Scientist: The target is the Phage-Barnase-EndoU-ColicinE5/D-RelE like nuclease 4 domain-containing protein.

Target sequence: MDLKEIIQDYHLNFDSKKCKIETGYKQMPFFLVSFTLNDLFHLLGIHKLKTDYRASTWIEAVASDKFVLENYKKHQNYFDIIPRIQNYEFLYEIFYAAKLKVCILEKDLSRNTMKLSVVFYKYDKKKTVVIGLKKDKKRGYFIPATLHVNRNNPYKRYRQTVVTAISWI

Starting minibinder: MSPFRKFRKRFYKKVNRLLRSSSSSSGSSSASFLRLSPEERRRLQALFQRELQEFYRQNPGYRFPF

Here is the predicted structure of the unmutated complex.
């Protein structure tokens, strides 16, 4: 999938929706995830290109061909974005296909420099694909904040929390 | 390829056929994306939900039991 296809897909199937995630952790029996089209800017790492675009202006720039990712091939962070695009489907494996039955909560994260509240990961083909959620300070729900791909598995030894149900509201 | 990935590919083949047949526009995917009316968007969302429910019926391990 290219960027335009990802934007269309996210707009159709994620944007303006909420997902309820139920857990086996007594003190957080559930949490809500809210999705907006603007999530893609940080989710795919476009902010690391340090353009003048904001999340909303970037979406429009892609749609109108003002933003073309290939024009950034020489940028030091270009190769960080490509694996994120290639692994966009991990969102579906979590939220639509129920392929992950565990997550990692903030209480169990060490060295949490990204300030993630929830982590989902899979180890596949010698790489770890990670989706991190952050809490929205004003509204109390979580948002998809980052999708990233590591060559090691930094989350392998962390305590996991059982996901008992996922439903769309 | 996983059953869910196959499902998504089939779905977008249907969407691309519908967008191509419903419009005489160039075929720029960004133009198609931006030109969807609210009704067309709701129609595609309804199609996805219908196809997704059929997928869950055929693949019960892909949803939680509720």
């Amino acid at each position: 999938m290219d960027l335009k296809e990802i934007i269309q897909d996210y707009h159709l199937n994620f944007d303006s929706k909420k997902c309820k995630i139920e857990t086996g952790y007594k003190q957080m029996p559930f949490f809500l995830v809210s999705f907006t089209l603007n999530d893609l800017f940080h989710l795919l790492g476009i902010h690391k290109l340090k353009t003048d675009y904001r999340a909303s202006t970037w979406i429009e720039a892609v749609a109108s061909d003002k933003f073309v990712l290939e024009n950034y091939k020489k940028h030091q962070n270009y190769f960080d974005i490509i694996p994120r695009i290639q692994n966009y489907e991990f969102l579906y494996e979590i939220f639509y296909a129920a392929k992950l039955k565990v997550c990692i909560l903030e209480k169990d994260l060490s060295r949490n420099t990204m300030k993630l509240s929830v982590v989902f990961y899979k180890y596949d083909k010698k790489k770890t694909v990670v989706i991190g959620l952050k809490k929205d300070k004003k509204r109390g729900y979580f948002i998809p904040a980052t999708l990233h791909v590591n060559r090691n598995n930094p989350y392998k030894r962390y305590r996991q929390t059982v996901v008992t149900a996922i439903s769309w509201i | 390829m996983s059953p869910f990935r196959k499902f998504r590919k089939r779905f977008y083949k249907k969407v691309n056929r519908l967008l191509r047949s419903s419009s005489s526009s160039s075929g720029s995917s960004s133009a198609s994306f931006l030109r969807l009316s609210p009704e067309e968007r709701r129609r595609l969302q309804a199609l996805f939900q219908r196809e997704l429910q059929e997928f869950y019926r055929q693949n019960p391990g892909y949803r939680f039991p509720f």

All structures and binding changes here are computed, not measured.

What does S2D+F4H do to the binder?

Colleague: Ser2 grazes target Glu89, while Phe4 rests against target Tyr92 and Ala97. Predicted binding is weaker, with no reliable pose. Histidine may suit that hydrophobic patch poorly, or aspartate may repel Glu89.

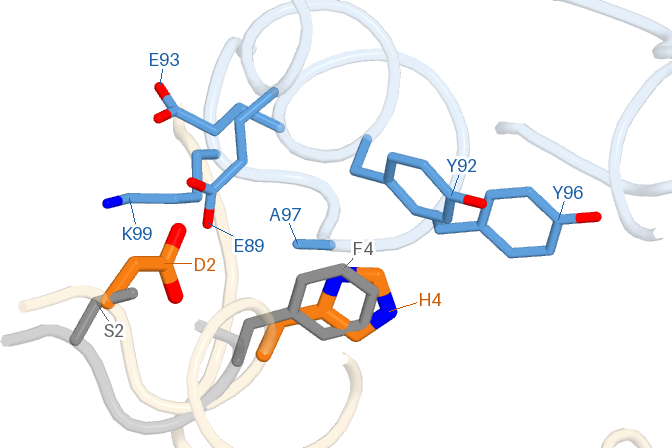
S2D+F4H overlaid on the starting pose near target Glu89, Tyr92 and Ala97, with old side chains gray, new ones orange and target residues blue. Here and below, any dashes link polar atoms that lie close in one sampled model; the text follows the consensus of the predictions, so the two can differ.

Scientist: What about S30H+Y56M?

Colleague: Binder Ser30 and Tyr56 hydrogen-bond to the target backbone at Ala63 and Tyr96, respectively. Predicted binding is essentially unchanged, so the starting sequence remains the working design. Both bonds disappear, but a salt bridge from binder Lys9 to target Glu5 may help compensate.

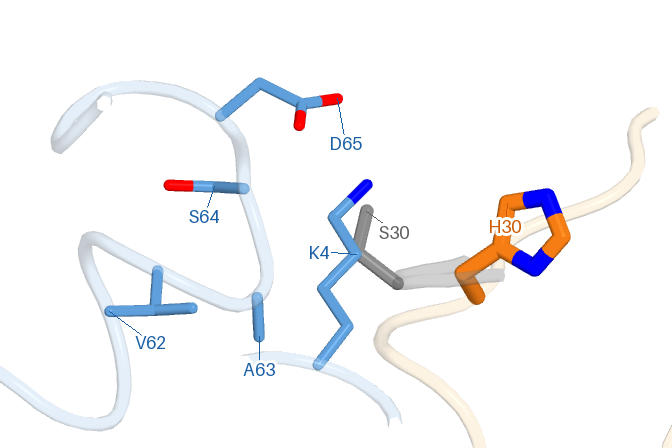
S30H near target Lys4 and Ala63.

Scientist: And Y12E alone?

Colleague: Tyr12, in the binder's first helix, hydrogen-bonds to target Asp9 and Asn13. The replacement is predicted to impair binding. The mutant's placement is uncertain; glutamate probably sacrifices the ring's packing while putting negative charge beside Asp9.

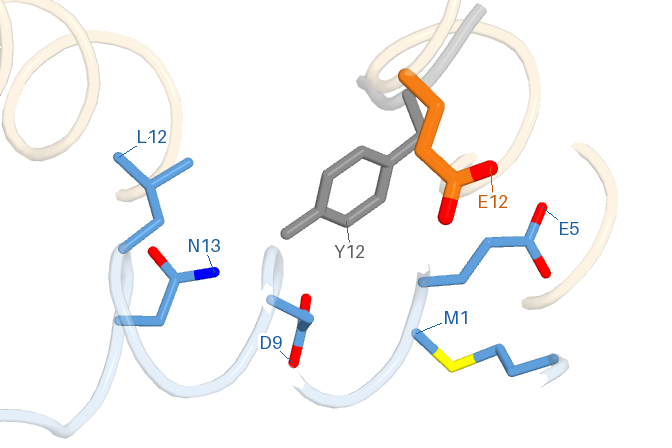
Y12E near target Asp9 and Asn13.

Scientist: How does Y12F+F33L fare?

Colleague: Alongside Tyr12, this changes Phe33, which meets target Ile7, Gln8 and Ala63. The pair is predicted to destabilize the complex, and no convincing pose emerges. Either the missing hydroxyl at 12 or the smaller side chain at 33 could be responsible.

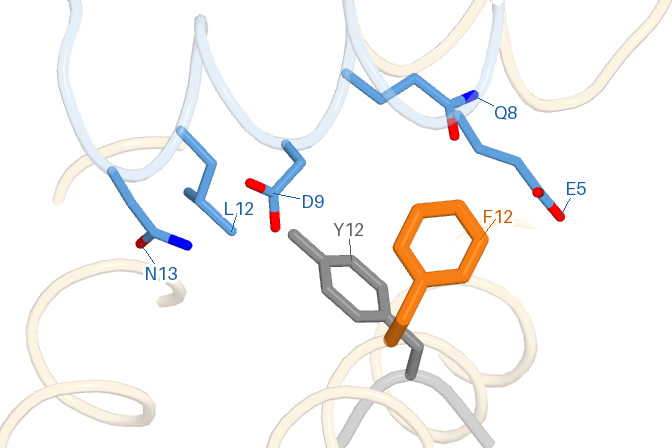
Y12F near target Gln8, Asp9 and Asn13.

Scientist: What happens with R41K+Q45A?

Colleague: In the binder's third helix, Arg41 brushes target His11 and Leu12, and Gln45 leans on Leu12. Predicted binding is much stronger, and this becomes the working design. Lys41 lies against both target residues, hydrogen-bonds to the His11 backbone and forms a salt bridge with target Asp15. Ala45 keeps the Leu12 contact. Lysine may fit better, or alanine may make room; their contributions aren't separated.

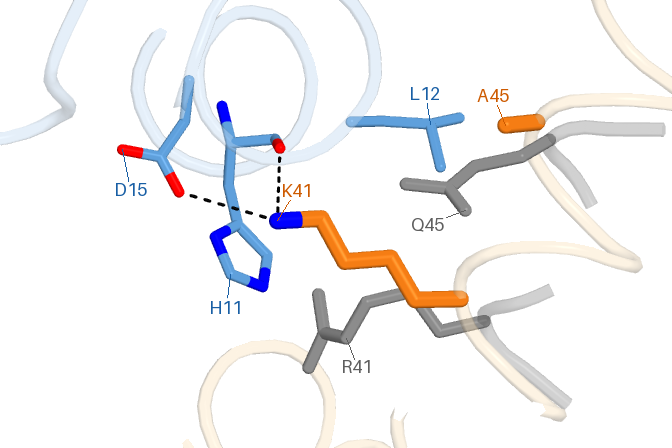
R41K+Q45A near target His11, Leu12 and Asp15.

Scientist: On that background, S26G+F33L?

Colleague: Loop residue Ser26 has no lasting target contact, while Phe33 now covers target Gln8, His11 and Leu12. Binding is predicted to weaken. Leu33 still meets Gln8 and gains a backbone hydrogen bond to His11, but loses Leu12. Leucine may underfill the site, though glycine could also loosen the loop.

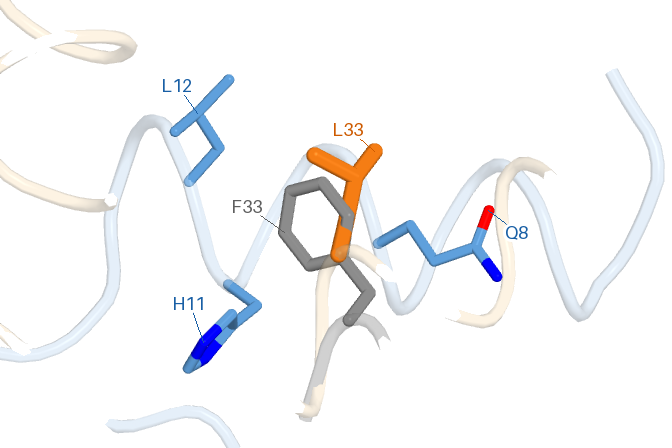
F33L near target Gln8, His11 and Leu12.

Scientist: Next, L18A+F48Y?

Colleague: Binder Leu18 makes no steady target contact; Phe48 sits against target Asn13 and Tyr92. This mutant is predicted to impair binding severely. Tyr48 exchanges Tyr92 for target Leu12, and binder Lys41 loses its Leu12 contact. The hydroxyl may displace the ring, although Ala18 could also affect the binder's fold.

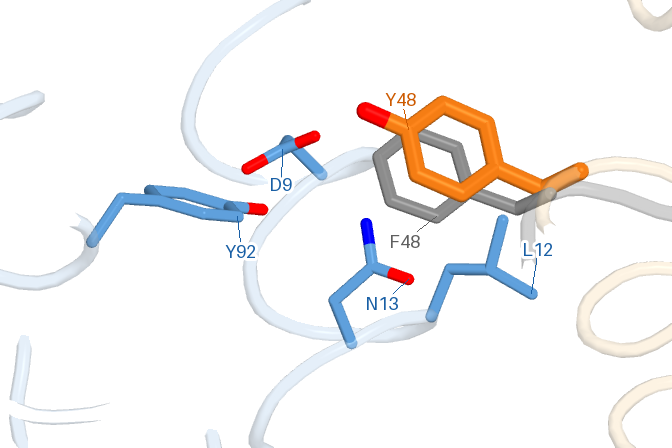
F48Y near target Leu12, Asn13 and Tyr92.

Scientist: What comes of K41E+F48Q?

Colleague: These replace the lysine paired with target Asp15 and the ring beside target Tyr92. Predicted binding is far weaker, without a dependable pose. Charge repulsion at 41 and lost hydrophobic packing at 48 are both plausible causes.

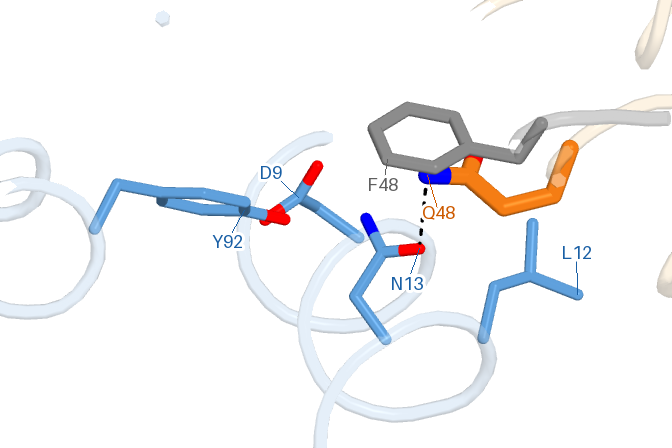
F48Q near target Asn13 and Tyr92.

Scientist: And K6R+S30L?

Colleague: Binder Lys6 has no persistent contact, while Ser30, in the second helix, now touches target Lys4 and Ala63. The pair is predicted to stabilize the complex and is carried forward. Leu30 extends the contact to target Ile7 and Gln8, although binder Arg5 loses its salt bridge with target Glu89. Added hydrophobic packing is a likely explanation, but Arg6, despite making no steady contact, may contribute.

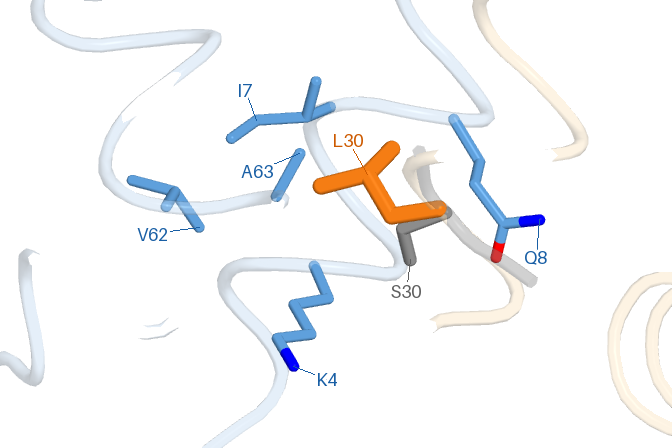
S30L near target Lys4, Ile7, Gln8 and Ala63.

Scientist: What does L30M do there?

Colleague: It replaces the leucine nestled among target Lys4, Ile7, Gln8 and Ala63, and predicted binding falls sharply. Met30 keeps those contacts except Gln8, and the Arg5 salt bridge returns. So modest a change hardly explains the drop; leucine's particular shape may matter.

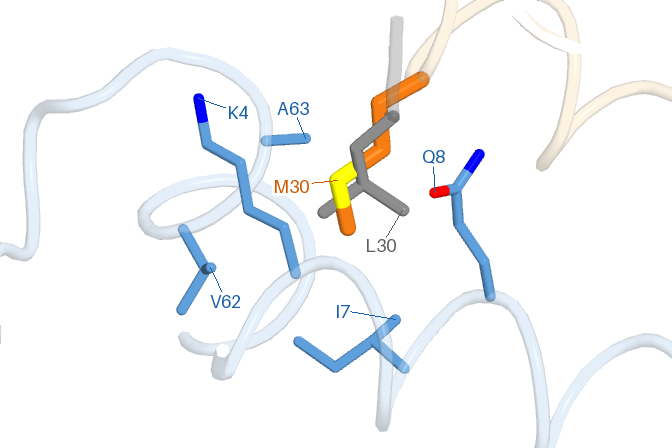
L30M near target Lys4, Ile7, Gln8 and Ala63.

Scientist: Back on the working design, K41A+Y56T?

Colleague: Lys41 engages target His11, Leu12 and Asp15, and Tyr56 now touches target Ala97. Together, the replacements are predicted to destabilize the complex greatly. The pose is unresolved, but both shorter side chains probably give up contacts, including the Asp15 salt bridge.

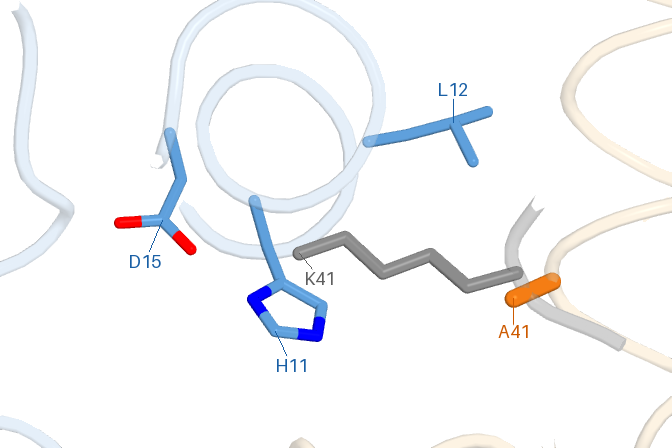
K41A overlaid on the earlier pose near target His11, Leu12 and Asp15.

Scientist: How about S28T+F48Y?

Colleague: Loop residue Ser28 hydrogen-bonds to the backbone of target Ala63, and Phe48 meets target Asn13 and Tyr92. Predicted binding is much weaker. Thr28 preserves the bond, whereas Tyr48 again loses Tyr92 and binder Lys41 again loses target Leu12. The repetition implicates the added hydroxyl, though F48Y never appears alone.

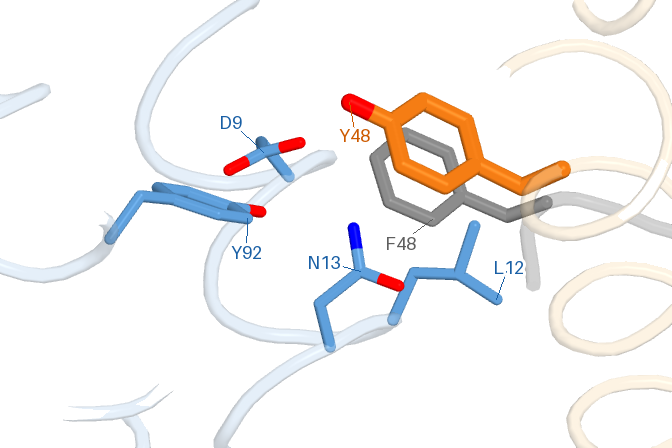
F48Y near target Asp9, Leu12, Asn13 and Tyr92.

Scientist: And Y62F?

Colleague: Tyr62, in the binder's tail, only skims target Lys99. Predicted binding stays about level, and the working design keeps tyrosine. Phe62 makes a backbone hydrogen bond to Lys99, and the hydroxyl seems dispensable.

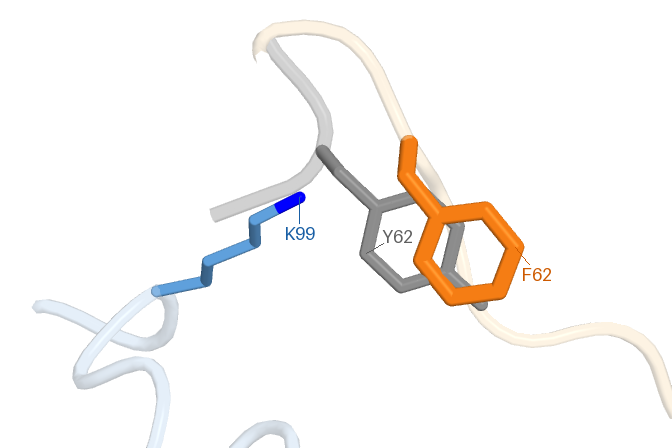
Y62F near target Lys99, with the old binder overlaid on the new pose.

Scientist: What is the effect of F4W+S28L?

Colleague: Phe4 lies against target Glu89 and Tyr92, while Ser28 bonds to target Ala63. The mutant is predicted to impair binding greatly. Trp4 retains only Tyr92, Leu28 loses the hydrogen bond, and binder Tyr12 no longer bonds to target Asn13. Extra bulk at either site may shift the binder.

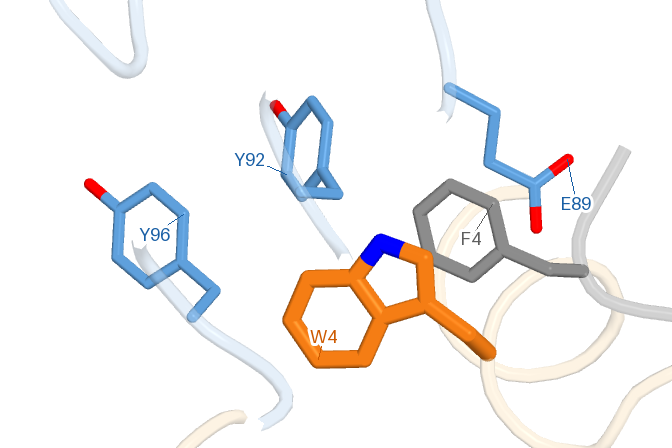
F4W near target Glu89 and Tyr92.

Scientist: Then Y12L+L30I?

Colleague: Tyr12 contacts target Gln8, Asp9 and Leu12 and hydrogen-bonds to Asp9 and Asn13; Leu30 occupies the patch around target Ile7. Predicted binding is far weaker, with no trustworthy placement. Leucine cannot make tyrosine's side-chain hydrogen bonds, and isoleucine's branching near the backbone may fit poorly.

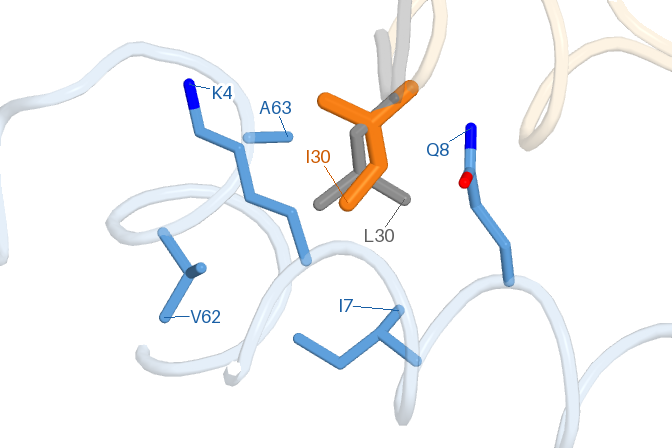
L30I near target Lys4, Ile7 and Ala63.

Scientist: What about K9N?

Colleague: Binder Lys9 makes only glancing contact with target Glu5. The replacement is predicted to destabilize the complex. Asn9 has no steady contact, so even loose attraction to this acidic surface may be useful.

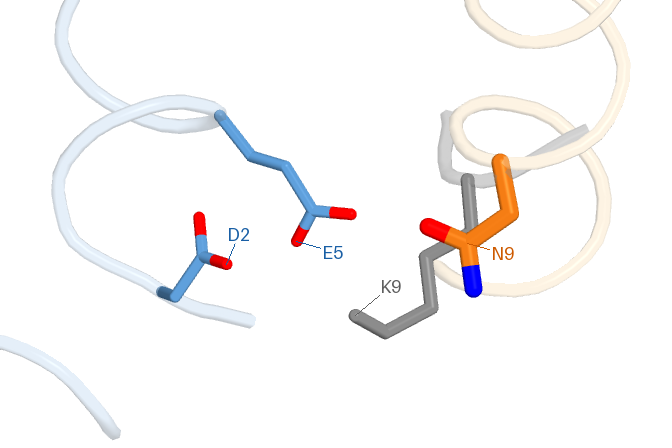
K9N near target Asp2 and Glu5.

Scientist: And Y12K+L52I?

Colleague: Tyr12 bridges target Asp9 and Asn13, and Leu52 rests on target Tyr96. Binding is predicted to weaken greatly, and the pose is uncertain. Lysine's charge may not substitute for tyrosine's ring and hydroxyl, though Ile52 could share responsibility.

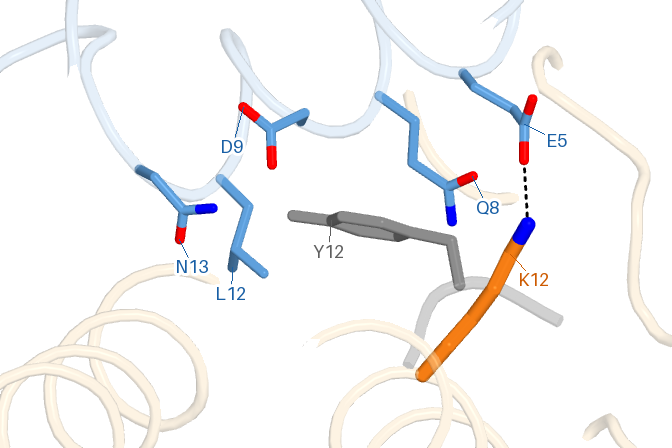
Y12K near target Asp9 and Asn13.

Scientist: What does R8F do?

Colleague: Arg8, in the binder's first helix, lies against target Asp9 and Tyr88. Predicted binding is stronger, and the replacement is kept. Phe8 retains both contacts and adds target Met1 and Glu5, while binder Gly61 gains a backbone hydrogen bond to target Lys99. Despite nearby acids, this site seems to favor a flat hydrophobic ring over arginine's charge.

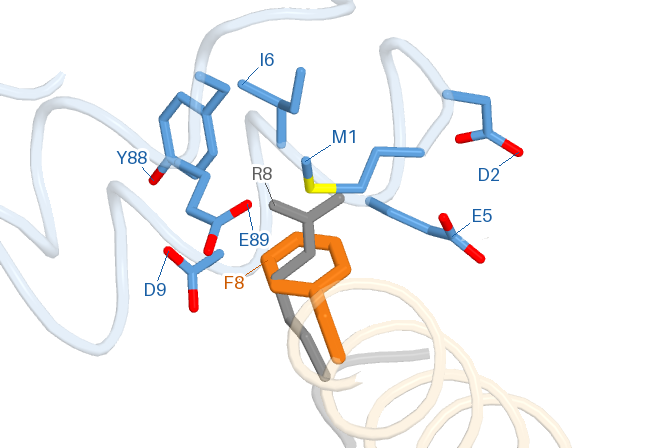
R8F near target Met1, Glu5, Asp9 and Tyr88.

Scientist: Which design comes out best overall?

Colleague: The one carrying K6R+R8F+S30L+R41K+Q45A, whose predicted binding is much stronger than at the start, with a confidently modelled interface.

Final sequence: MSPFRRFFKRFYKKVNRLLRSSSSSSGSSLASFLRLSPEEKRRLAALFQRELQEFYRQNPGYRFPF

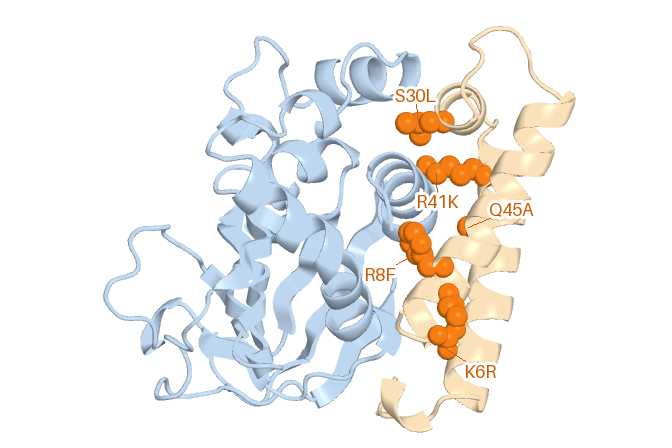
The final complex, with the target pale blue, the binder pale orange and side chains that differ from the start as orange spheres.

Scientist: What does this target want from a binder?

Colleague: The predictions favor closely fitted hydrophobic side chains with well-placed polar links. Single replacements give the clearest evidence: Phe8 against target Met1 and Tyr88, Tyr12 bonding to target Asp9 and Asn13, Leu30 beside target Ile7, and Lys9 near target Glu5.

Paired replacements support Lys41 reaching target Asp15, Ala45 and Phe33 against target Leu12, and Phe4 and Phe48 against target Tyr92. Binder Leu52 covers target Tyr96, and Phe66 meets the target's Val163 to Ile166 stretch, though neither is tested alone.

The predictions argue against replacing Tyr12, removing positive charge at binder positions 9 or 41, and adding polarity at 48. They also caution against assuming similar side chains are interchangeable: even methionine for leucine at 30 is predicted to cost heavily.